Designing an antibody Fv against a HicA family toxin

The target was a HicA family toxin from a bacterial addiction module, or possibly one domain of it. Its site combined a helical surface rich in arginine with neighboring strands and loops.

Target sequence: MAKARQVRAALERDGWRLVRQTGSHRLYRKGEMTAVFAFHDREDIGRPMMARIARQFGYTLEELRRMV

Starting antibody Fv: VH: QVQLVQSGAEVKKPGSSVKVSCKASGGTSKIYIVSWVRQAPGQGLEWMGWINANVRRANYAQKFQGRVIITADESSNTAYMELNSLKSEDTAVYYCAKSTDPSDDFSAYDDDIGLDIWGQGTMVTVSS VL: DIVLTQTPLSLPVSLGDQASISCRSSQSLVDSKGNIYLHWYLQKPGQSPKLLIYKASNRFSGVPDRFSGSGSGTDFTLKISRVEAEDLGVYFCSQEYEGPYATFGAGTKLELK

Folding the sequences together gives this model.
Amino acid sequence: MAKARQVRAALERDGWRLVRQTGSHRLYRKGEMTAVFAFHDREDIGRPMMARIARQFGYTLEELRRMV
Amino acid sequence: QVQLVQSGAEVKKPGSSVKVSCKASGGTSKIYIVSWVRQAPGQGLEWMGWINANVRRANYAQKFQGRVIITADESSNTAYMELNSLKSEDTAVYYCAKSTDPSDDFSAYDDDIGLDIWGQGTMVTVSS
Amino acid sequence: DIVLTQTPLSLPVSLGDQASISCRSSQSLVDSKGNIYLHWYLQKPGQSPKLLIYKASNRFSGVPDRFSGSGSGTDFTLKISRVEAEDLGVYFCSQEYEGPYATFGAGTKLELK
Repeated sequence: MAKARQVRAALERDGWRLVRQTGSHRLYRKGEMTAVFAFHDREDIGRPMMARIARQFGYTLEELRRMV
Repeated sequence: QVQLVQSGAEVKKPGSSVKVSCKASGGTSKIYIVSWVRQAPGQGLEWMGWINANVRRANYAQKFQGRVIITADESSNTAYMELNSLKSEDTAVYYCAKSTDPSDDFSAYDDDIGLDIWGQGTMVTVSS
Repeated sequence: DIVLTQTPLSLPVSLGDQASISCRSSQSLVDSKGNIYLHWYLQKPGQSPKLLIYKASNRFSGVPDRFSGSGSGTDFTLKISRVEAEDLGVYFCSQEYEGPYATFGAGTKLELK
């Protein structure tokens, strides 16, 4: 179980940059690639939600788990 | 308003390959995540895999690993599914499907509502 | 692997009947925050599947209110309060608990007696 902030930090370490935010929804960019996800900063991120984040940013669940 | 339009029916011989296209039209955003599902005659639905077109990363069901290639072309807003080494049991209707993209409605993305947009299906018949 | 078991596989009805279809999961489809990862689809003869109910109980846009979904954990039910001719076809439940892959139940064929 990871915090939303930890997952965001892992994505940023892998080159994703926050470009735009509307409420909880955040648009990230890495080179030409973009991804959107709604983060609630204090939430715990379980396996189902981790898998959804991985899908949106282009990782396997295991890859994203190792990055966090 | 997004519609998925698939390529037409195909008849193939065993051992050959088929490549089915799935073009998104309508709406204002690019293809993002597209899934492929097949249905053998008189049978249920079988998940094959998906692609995240923004990062060009595909994931495949283990049953199809090594035989299926899912790709996307951003310039034409089209996803493709190629199935190799065809066998008679690959005779099926092949569907592409997606949920509402975050790039279509930025504020609504994390709503996981399943597959709400389906292509019309492509019949692939494999016979000698 | 999450297995979905639908019952019955065939459900003969008369128009106007109430219909009830069960979907049982081999493991819970509810996370610690209460999110439910089960959906229902209808495939009419000769057509693509169409989304009916998402997250166990939410009707998708344009779906008549005679359709209702319920359940949590491993046991889920789809009900049709008064079957109409346009409701005939095959109903599938689907789960996406740990994407990226869904699995589907075998389907329940709703057909006239």

All structures and outcomes here were computed predictions, and none was confirmed by experiment. Numbering is sequential along each chain, and residues given without a heavy-chain or light-chain label belong to the target. The starting antibody served as the first lead.

Round 1 mutated heavy-chain valine 55 to aspartate and light-chain serine 32 to threonine. The valine had rested against Met33 and Gly58, while the serine grazed Met1. The model judged the variant far less likely to bind and could not place it reliably. A charge in the valine's nonpolar surroundings was a plausible cause, though neither mutation was tested alone.

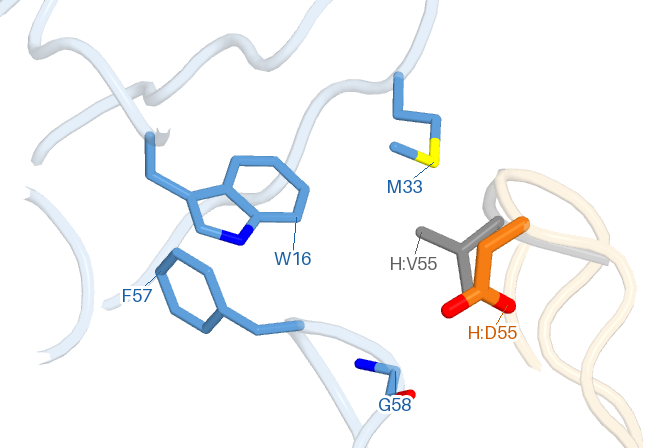
Heavy-chain valine 55 (gray) to aspartate (orange), overlaid on the earlier pose, with target Trp16, Met33, Phe57 and Gly58 in blue. Throughout, dashed lines are the polar contacts of just the one model drawn; the text goes by what most predictions agree on, which may be fewer bonds.

Round 2 changed heavy-chain phenylalanine 106 to aspartate and light-chain glutamate 98 to asparagine. The ring had covered Thr22, His25, Arg26, Leu27 and Val36, and the glutamate had formed a salt bridge with Arg47. Predicted binding was about as likely as before. The aspartate hydrogen-bonded to Ser24 and the asparagine to Arg47, perhaps offsetting the losses.

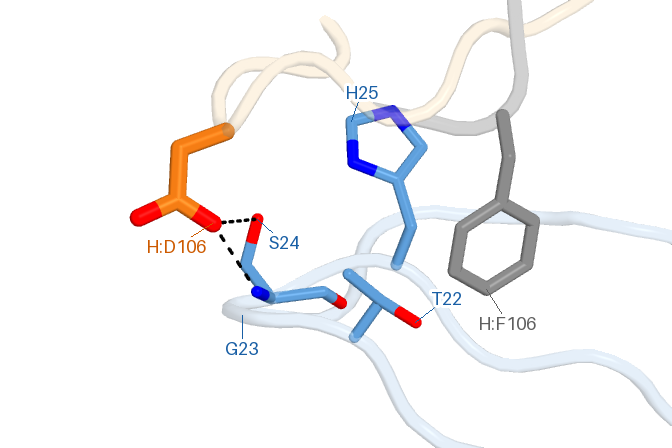
Heavy-chain phenylalanine 106 to aspartate, overlaid on the new pose, near Gly23 and Ser24.

In round 3, heavy-chain asparagine 52, which hydrogen-bonded to the backbone of Arg55 and Gln56, went to glutamate. Binding became far less likely by the model, and no dependable pose emerged. An amide can donate hydrogen bonds to backbone carbonyls and a carboxylate cannot, which probably explained the loss.

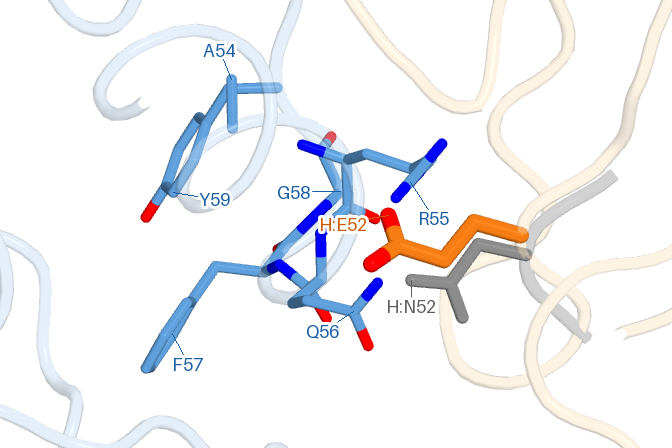
Heavy-chain asparagine 52 to glutamate, overlaid on the earlier pose, near Arg55 and Gln56.

Round 4 took heavy-chain phenylalanine 106 to leucine and heavy-chain tyrosine 109 to tryptophan. The phenylalanine had lain across the strands, and the tyrosine had hydrogen-bonded to Gln56 and, through its backbone, His25. The modelled chance of binding hardly moved. Both new residues touched His25 and Val36, so the larger ring may have compensated for the smaller leucine.

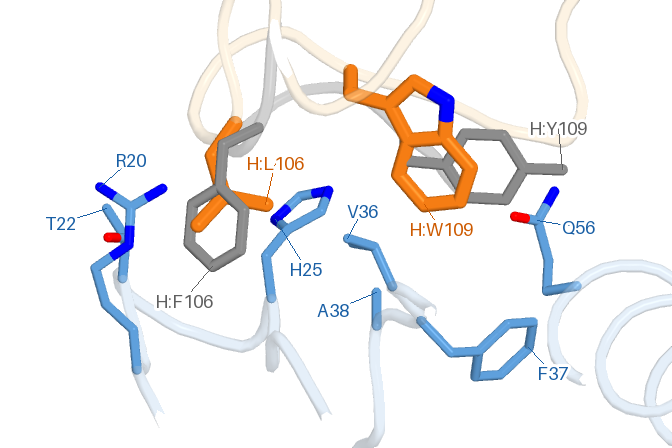
Heavy-chain tyrosine 109 to tryptophan and phenylalanine 106 to leucine, with His25, Val36 and Gln56.

Round 5 mutated heavy-chain arginine 57 to asparagine and light-chain tyrosine 97 to glutamate. The arginine had paired with Glu63 and bonded to the Gly58 backbone; the tyrosine had contacted Pro48 and Arg52. This variant was far less likely to bind, by the model, and had no convincing placement. Losing either the salt bridge or the aromatic packing could have been responsible.

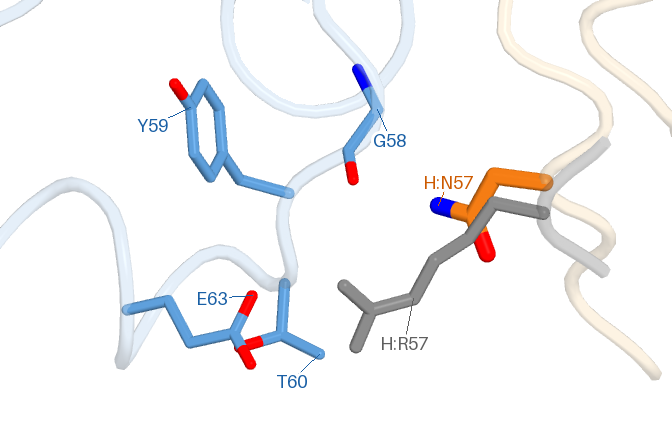
Heavy-chain arginine 57 to asparagine, with Gly58 and Glu63.

Round 6 changed heavy-chain alanine 108, which brushed His25, to threonine, and light-chain glutamate 98, the partner of Arg47, to serine. The model saw little difference. The threonine made no lasting contact and the serine only grazed Arg47, suggesting that this salt bridge was dispensable in the starting design.

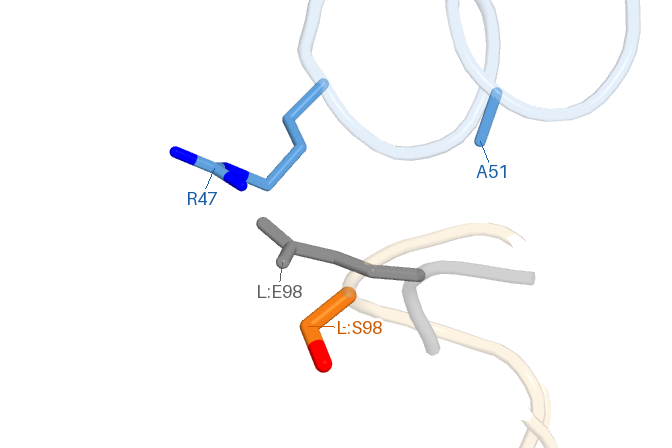
Light-chain glutamate 98 to serine, with Arg47 and Ala51.

Round 7 took heavy-chain valine 55, beside Met33 and Gly58, to leucine, and light-chain lysine 33, against Glu43, to aspartate. The model rated binding less likely. The leucine reached Trp16, Met33 and Phe57, while the aspartate met Arg42. Negative charge near acidic Glu43 and Asp44 may have hurt, although the leucine's bulk could not be excluded.

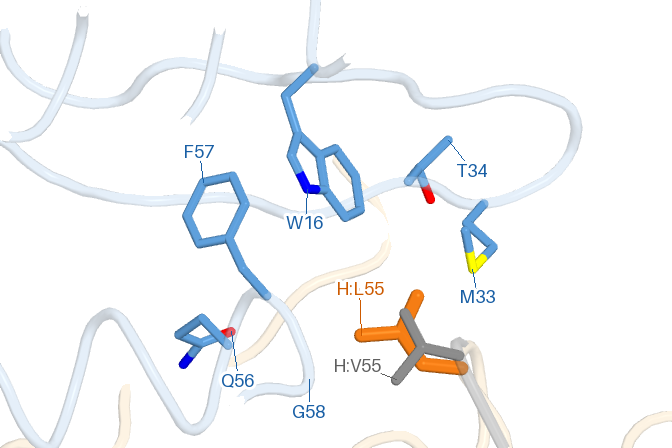
Heavy-chain valine 55 to leucine, with Trp16, Met33 and Phe57.

Round 8 mutated heavy-chain arginine 57, the partner of Glu63, to glutamine, and heavy-chain phenylalanine 106, on the strands, to aspartate. The pair lowered the predicted likelihood of binding. The glutamine still touched Gly58 but lacked the hydrogen bond and salt bridge, and the aspartate skimmed Thr22 and His25. Since round 2 had tolerated that aspartate, suspicion fell on losing the arginine.

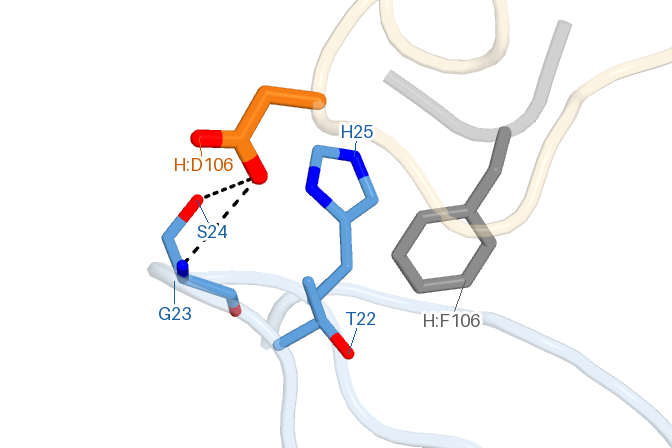
Heavy-chain phenylalanine 106 to aspartate, overlaid on the new pose, near Thr22 and His25.

In round 9, light-chain tyrosine 37, which lay against Pro48 and Arg52, went to asparagine. The model found binding far less likely and settled on no clear pose. A short amide presumably could not replace the ring's broad contact with proline and arginine.

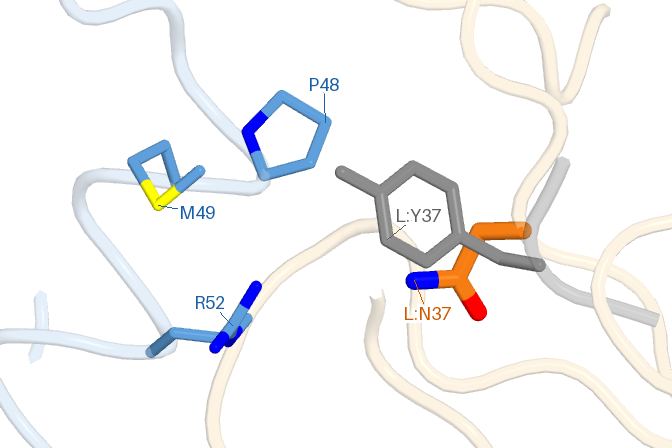
Light-chain tyrosine 37 to asparagine, with Pro48, Met49 and Arg52.

Round 10 changed the same light-chain tyrosine 37 to glutamate, and light-chain aspartate 31, at the edge of Pro48, to asparagine. Binding was again far less likely in the prediction, with no trustworthy pose. Together with round 9, this suggested that even a charge complementary to Arg52 was no substitute for the ring.

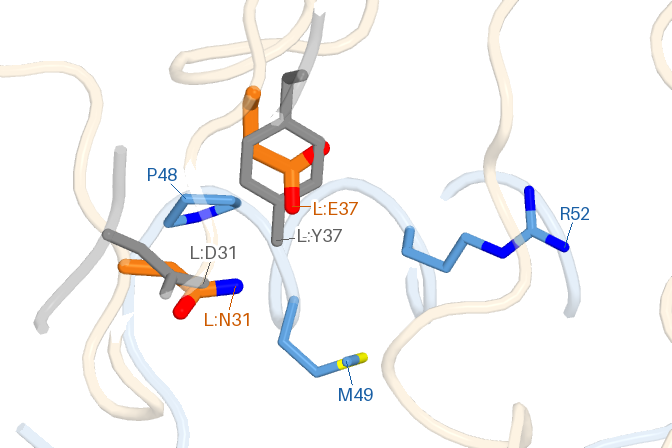
Light-chain tyrosine 37 to glutamate and aspartate 31 to asparagine, with Pro48 and Arg52.

Round 11, still working from the starting antibody, mutated heavy-chain aspartate 104 to tyrosine and light-chain glycine 99 to alanine. The aspartate had lacked a stable contact, and the glycine had brushed Ala51. The variant was more likely to bind, by the model, and became the current lead. The alanine packed against Arg52 and light-chain Pro100 met Arg55, whereas the tyrosine only grazed Arg20. Closer seating of the light-chain loop seemed the likelier reason, though the mutations came together.

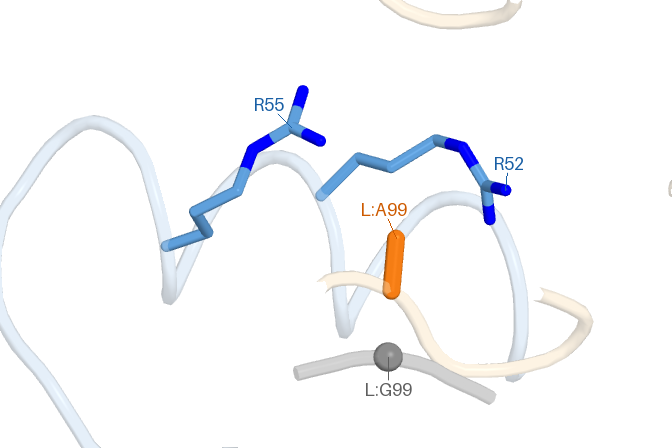
Light-chain glycine 99 to alanine, with Arg52 and Arg55.

Round 12 took heavy-chain proline 102, on Val36, to tyrosine, and light-chain glutamate 98, on Arg47 and Ala51, to aspartate. Against the current lead, modelled binding was less likely. The tyrosine touched Gln56 instead of Val36, and the aspartate kept the salt bridge without the packing. Either loss might have mattered.

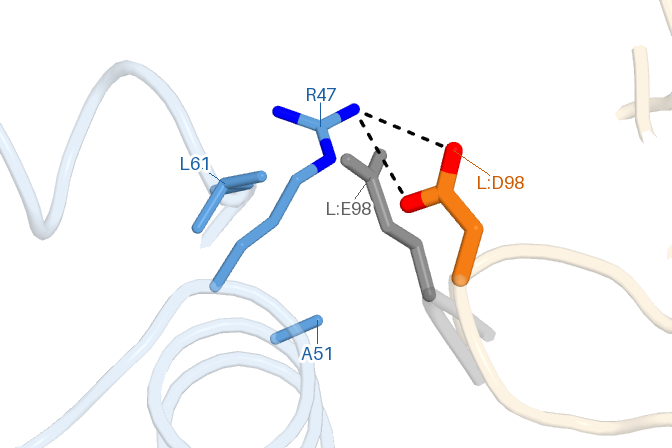
Light-chain glutamate 98 to aspartate, with Arg47, Ala51 and Leu61.

Round 13 changed heavy-chain tyrosine 32, bonded to the Gly58-adjacent helix at the Gln56 backbone, to glycine, and heavy-chain tyrosine 104, near Arg20, back to aspartate. The predicted chance of binding stayed level, and the current lead was kept. Neither new residue held a target contact, so neither tyrosine appeared essential in this design.

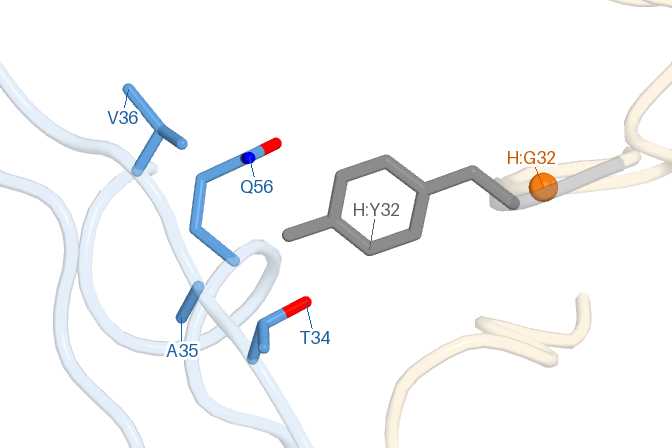
Heavy-chain tyrosine 32 to glycine, with Thr34, Val36 and Gln56.

In round 14, heavy-chain asparagine 59, in faint contact with Thr60, went to lysine. The model considered this less likely to bind. The lysine also only grazed Thr60, while packing was lost elsewhere at Gln56, Gly58 and Arg47 and gained at Thr34, Phe57 and Pro48. The local contacts did not explain the result.

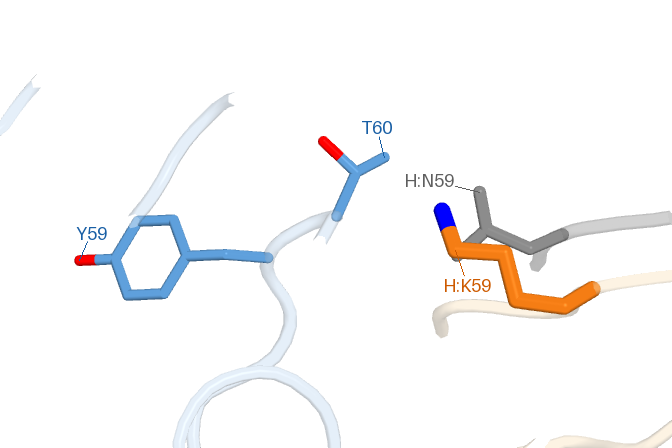
Heavy-chain asparagine 59 to lysine, with Tyr59 and Thr60.

Round 15 mutated heavy-chain aspartate 105, which had no persistent contact, to tyrosine. Binding became more likely by the model, making this the current lead. The pose shifted, the new ring lay against Ser24, His25 and Ala38, and heavy-chain Phe106 reached Phe37. The tyrosine probably helped by giving an idle position a surface to pack with.

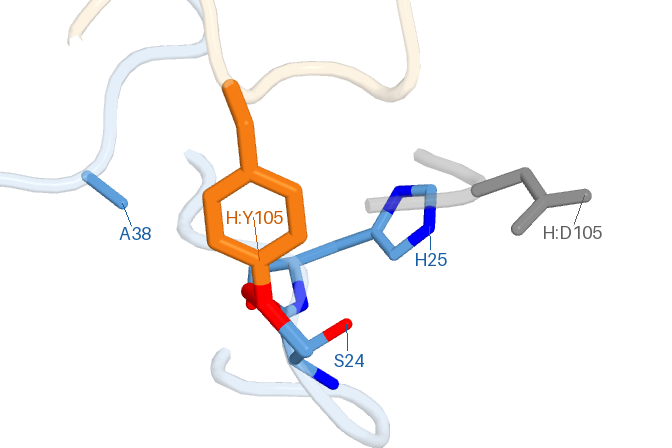
Heavy-chain aspartate 105 to tyrosine, overlaid on the new pose, near Ser24, His25 and Ala38.

Round 16 changed light-chain lysine 33 to asparagine and light-chain glutamate 98 to glutamine. In the current lead, the lysine paired with Glu43 and contacted Asp44, while the glutamate paired with Arg47 and touched Ala51 and Leu61. The model rated the variant far less likely to bind. The pose moved, the asparagine stayed by the acidic loop, and the glutamine lost hold of the target. Removing both salt bridges together was the probable cost.

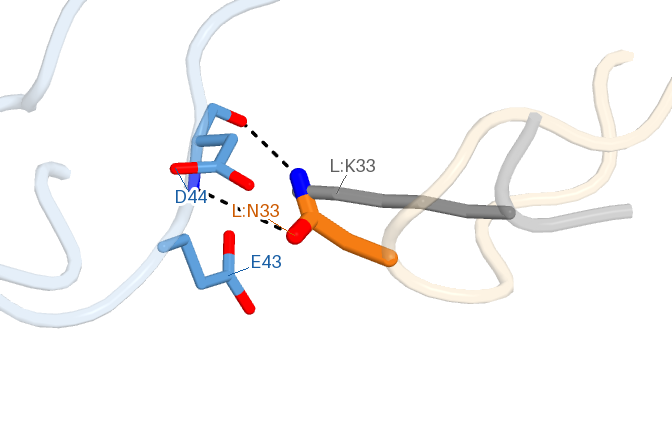
Light-chain lysine 33 to asparagine, with Glu43 and Asp44.

Round 17 took light-chain glutamate 98, with those same contacts, to aspartate alone. Predicted binding was far less likely. The Arg47 salt bridge survived, but the packing vanished, as did heavy-chain contacts with Val36 and Gln56. In this pose, the shorter side chain may have reached Arg47 only by unsettling the wider interface.

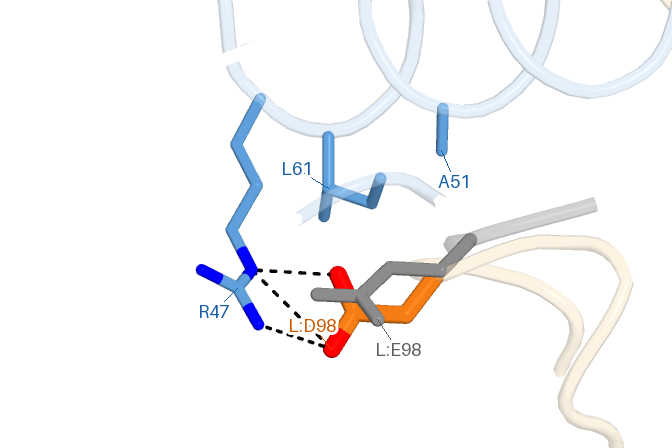
Light-chain glutamate 98 to aspartate, beside Arg47, Ala51 and Leu61.

Round 18 combined heavy-chain isoleucine 113 to proline with light-chain glutamate 98 to aspartate. The isoleucine had made no steady contact, and the glutamate had engaged Arg47, Ala51 and Leu61. This variant was more likely to bind, by the model, and became the current lead. The aspartate both paired with and packed against Arg47, while heavy-chain Ser103 met His25 and heavy-chain Ala108 met Phe37. Only the proline distinguished this design from round 17. It stayed off the target, so it probably acted by reshaping or stiffening the long heavy-chain loop.

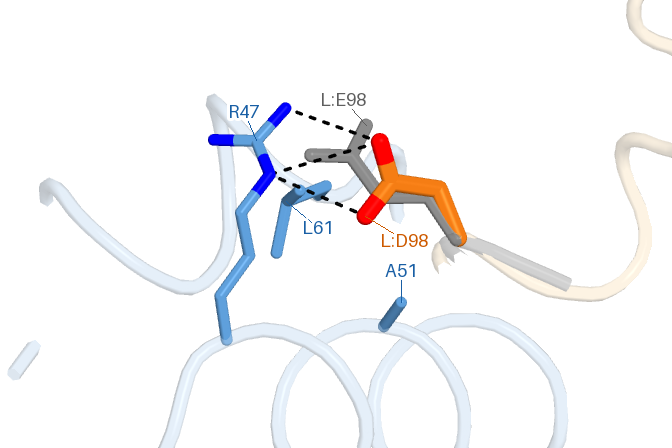
Light-chain glutamate 98 to aspartate, shown with Arg47, Ala51 and Leu61.

The round 18 design was the best overall, and the model judged it far more likely to bind than the start. It carried heavy-chain Tyr104, heavy-chain Tyr105 and heavy-chain Pro113, with light-chain Asp98 and light-chain Ala99.

Final sequence: VH: QVQLVQSGAEVKKPGSSVKVSCKASGGTSKIYIVSWVRQAPGQGLEWMGWINANVRRANYAQKFQGRVIITADESSNTAYMELNSLKSEDTAVYYCAKSTDPSYYFSAYDDDPGLDIWGQGTMVTVSS VL: DIVLTQTPLSLPVSLGDQASISCRSSQSLVDSKGNIYLHWYLQKPGQSPKLLIYKASNRFSGVPDRFSGSGSGTDFTLKISRVEAEDLGVYFCSQEYDAPYATFGAGTKLELK

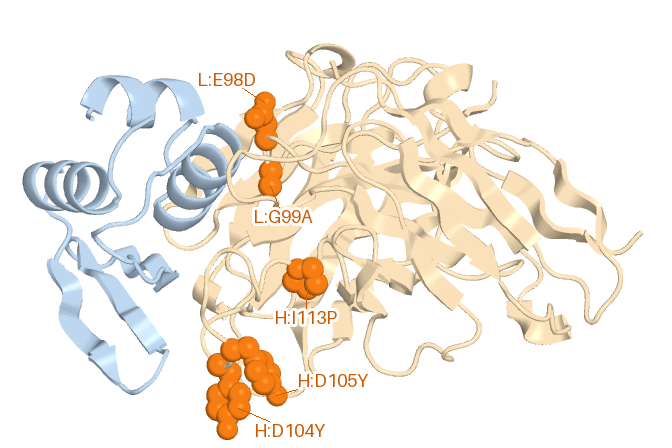
The whole final complex, with the target pale blue, the binder pale orange and the mutated side chains as orange spheres.

On the target's helical face, the predictions favored an aromatic ring at light-chain 37 against Pro48 and Arg52, and a hydrogen-bonding amide at heavy-chain 52 for the Arg55 and Gln56 backbone. Paired mutations gave less direct support for a compact nonpolar residue at heavy-chain 55, alanine at light-chain 99, and positive charges at heavy-chain 57 and light-chain 33, facing Glu63 and Glu43. An acid at light-chain 98 suited Arg47 in the later designs, but aspartate fared well only alongside proline at heavy-chain 113.

Toward the strands, the predictions favored tyrosine at heavy-chain 105 and tolerated some variation at heavy-chain 106 and 109. They argued against glutamate at heavy-chain 52, lysine at heavy-chain 59 and smaller polar replacements for light-chain Tyr37, and more tentatively against an acid at heavy-chain 55 or removing the charges that met the target's acidic residues.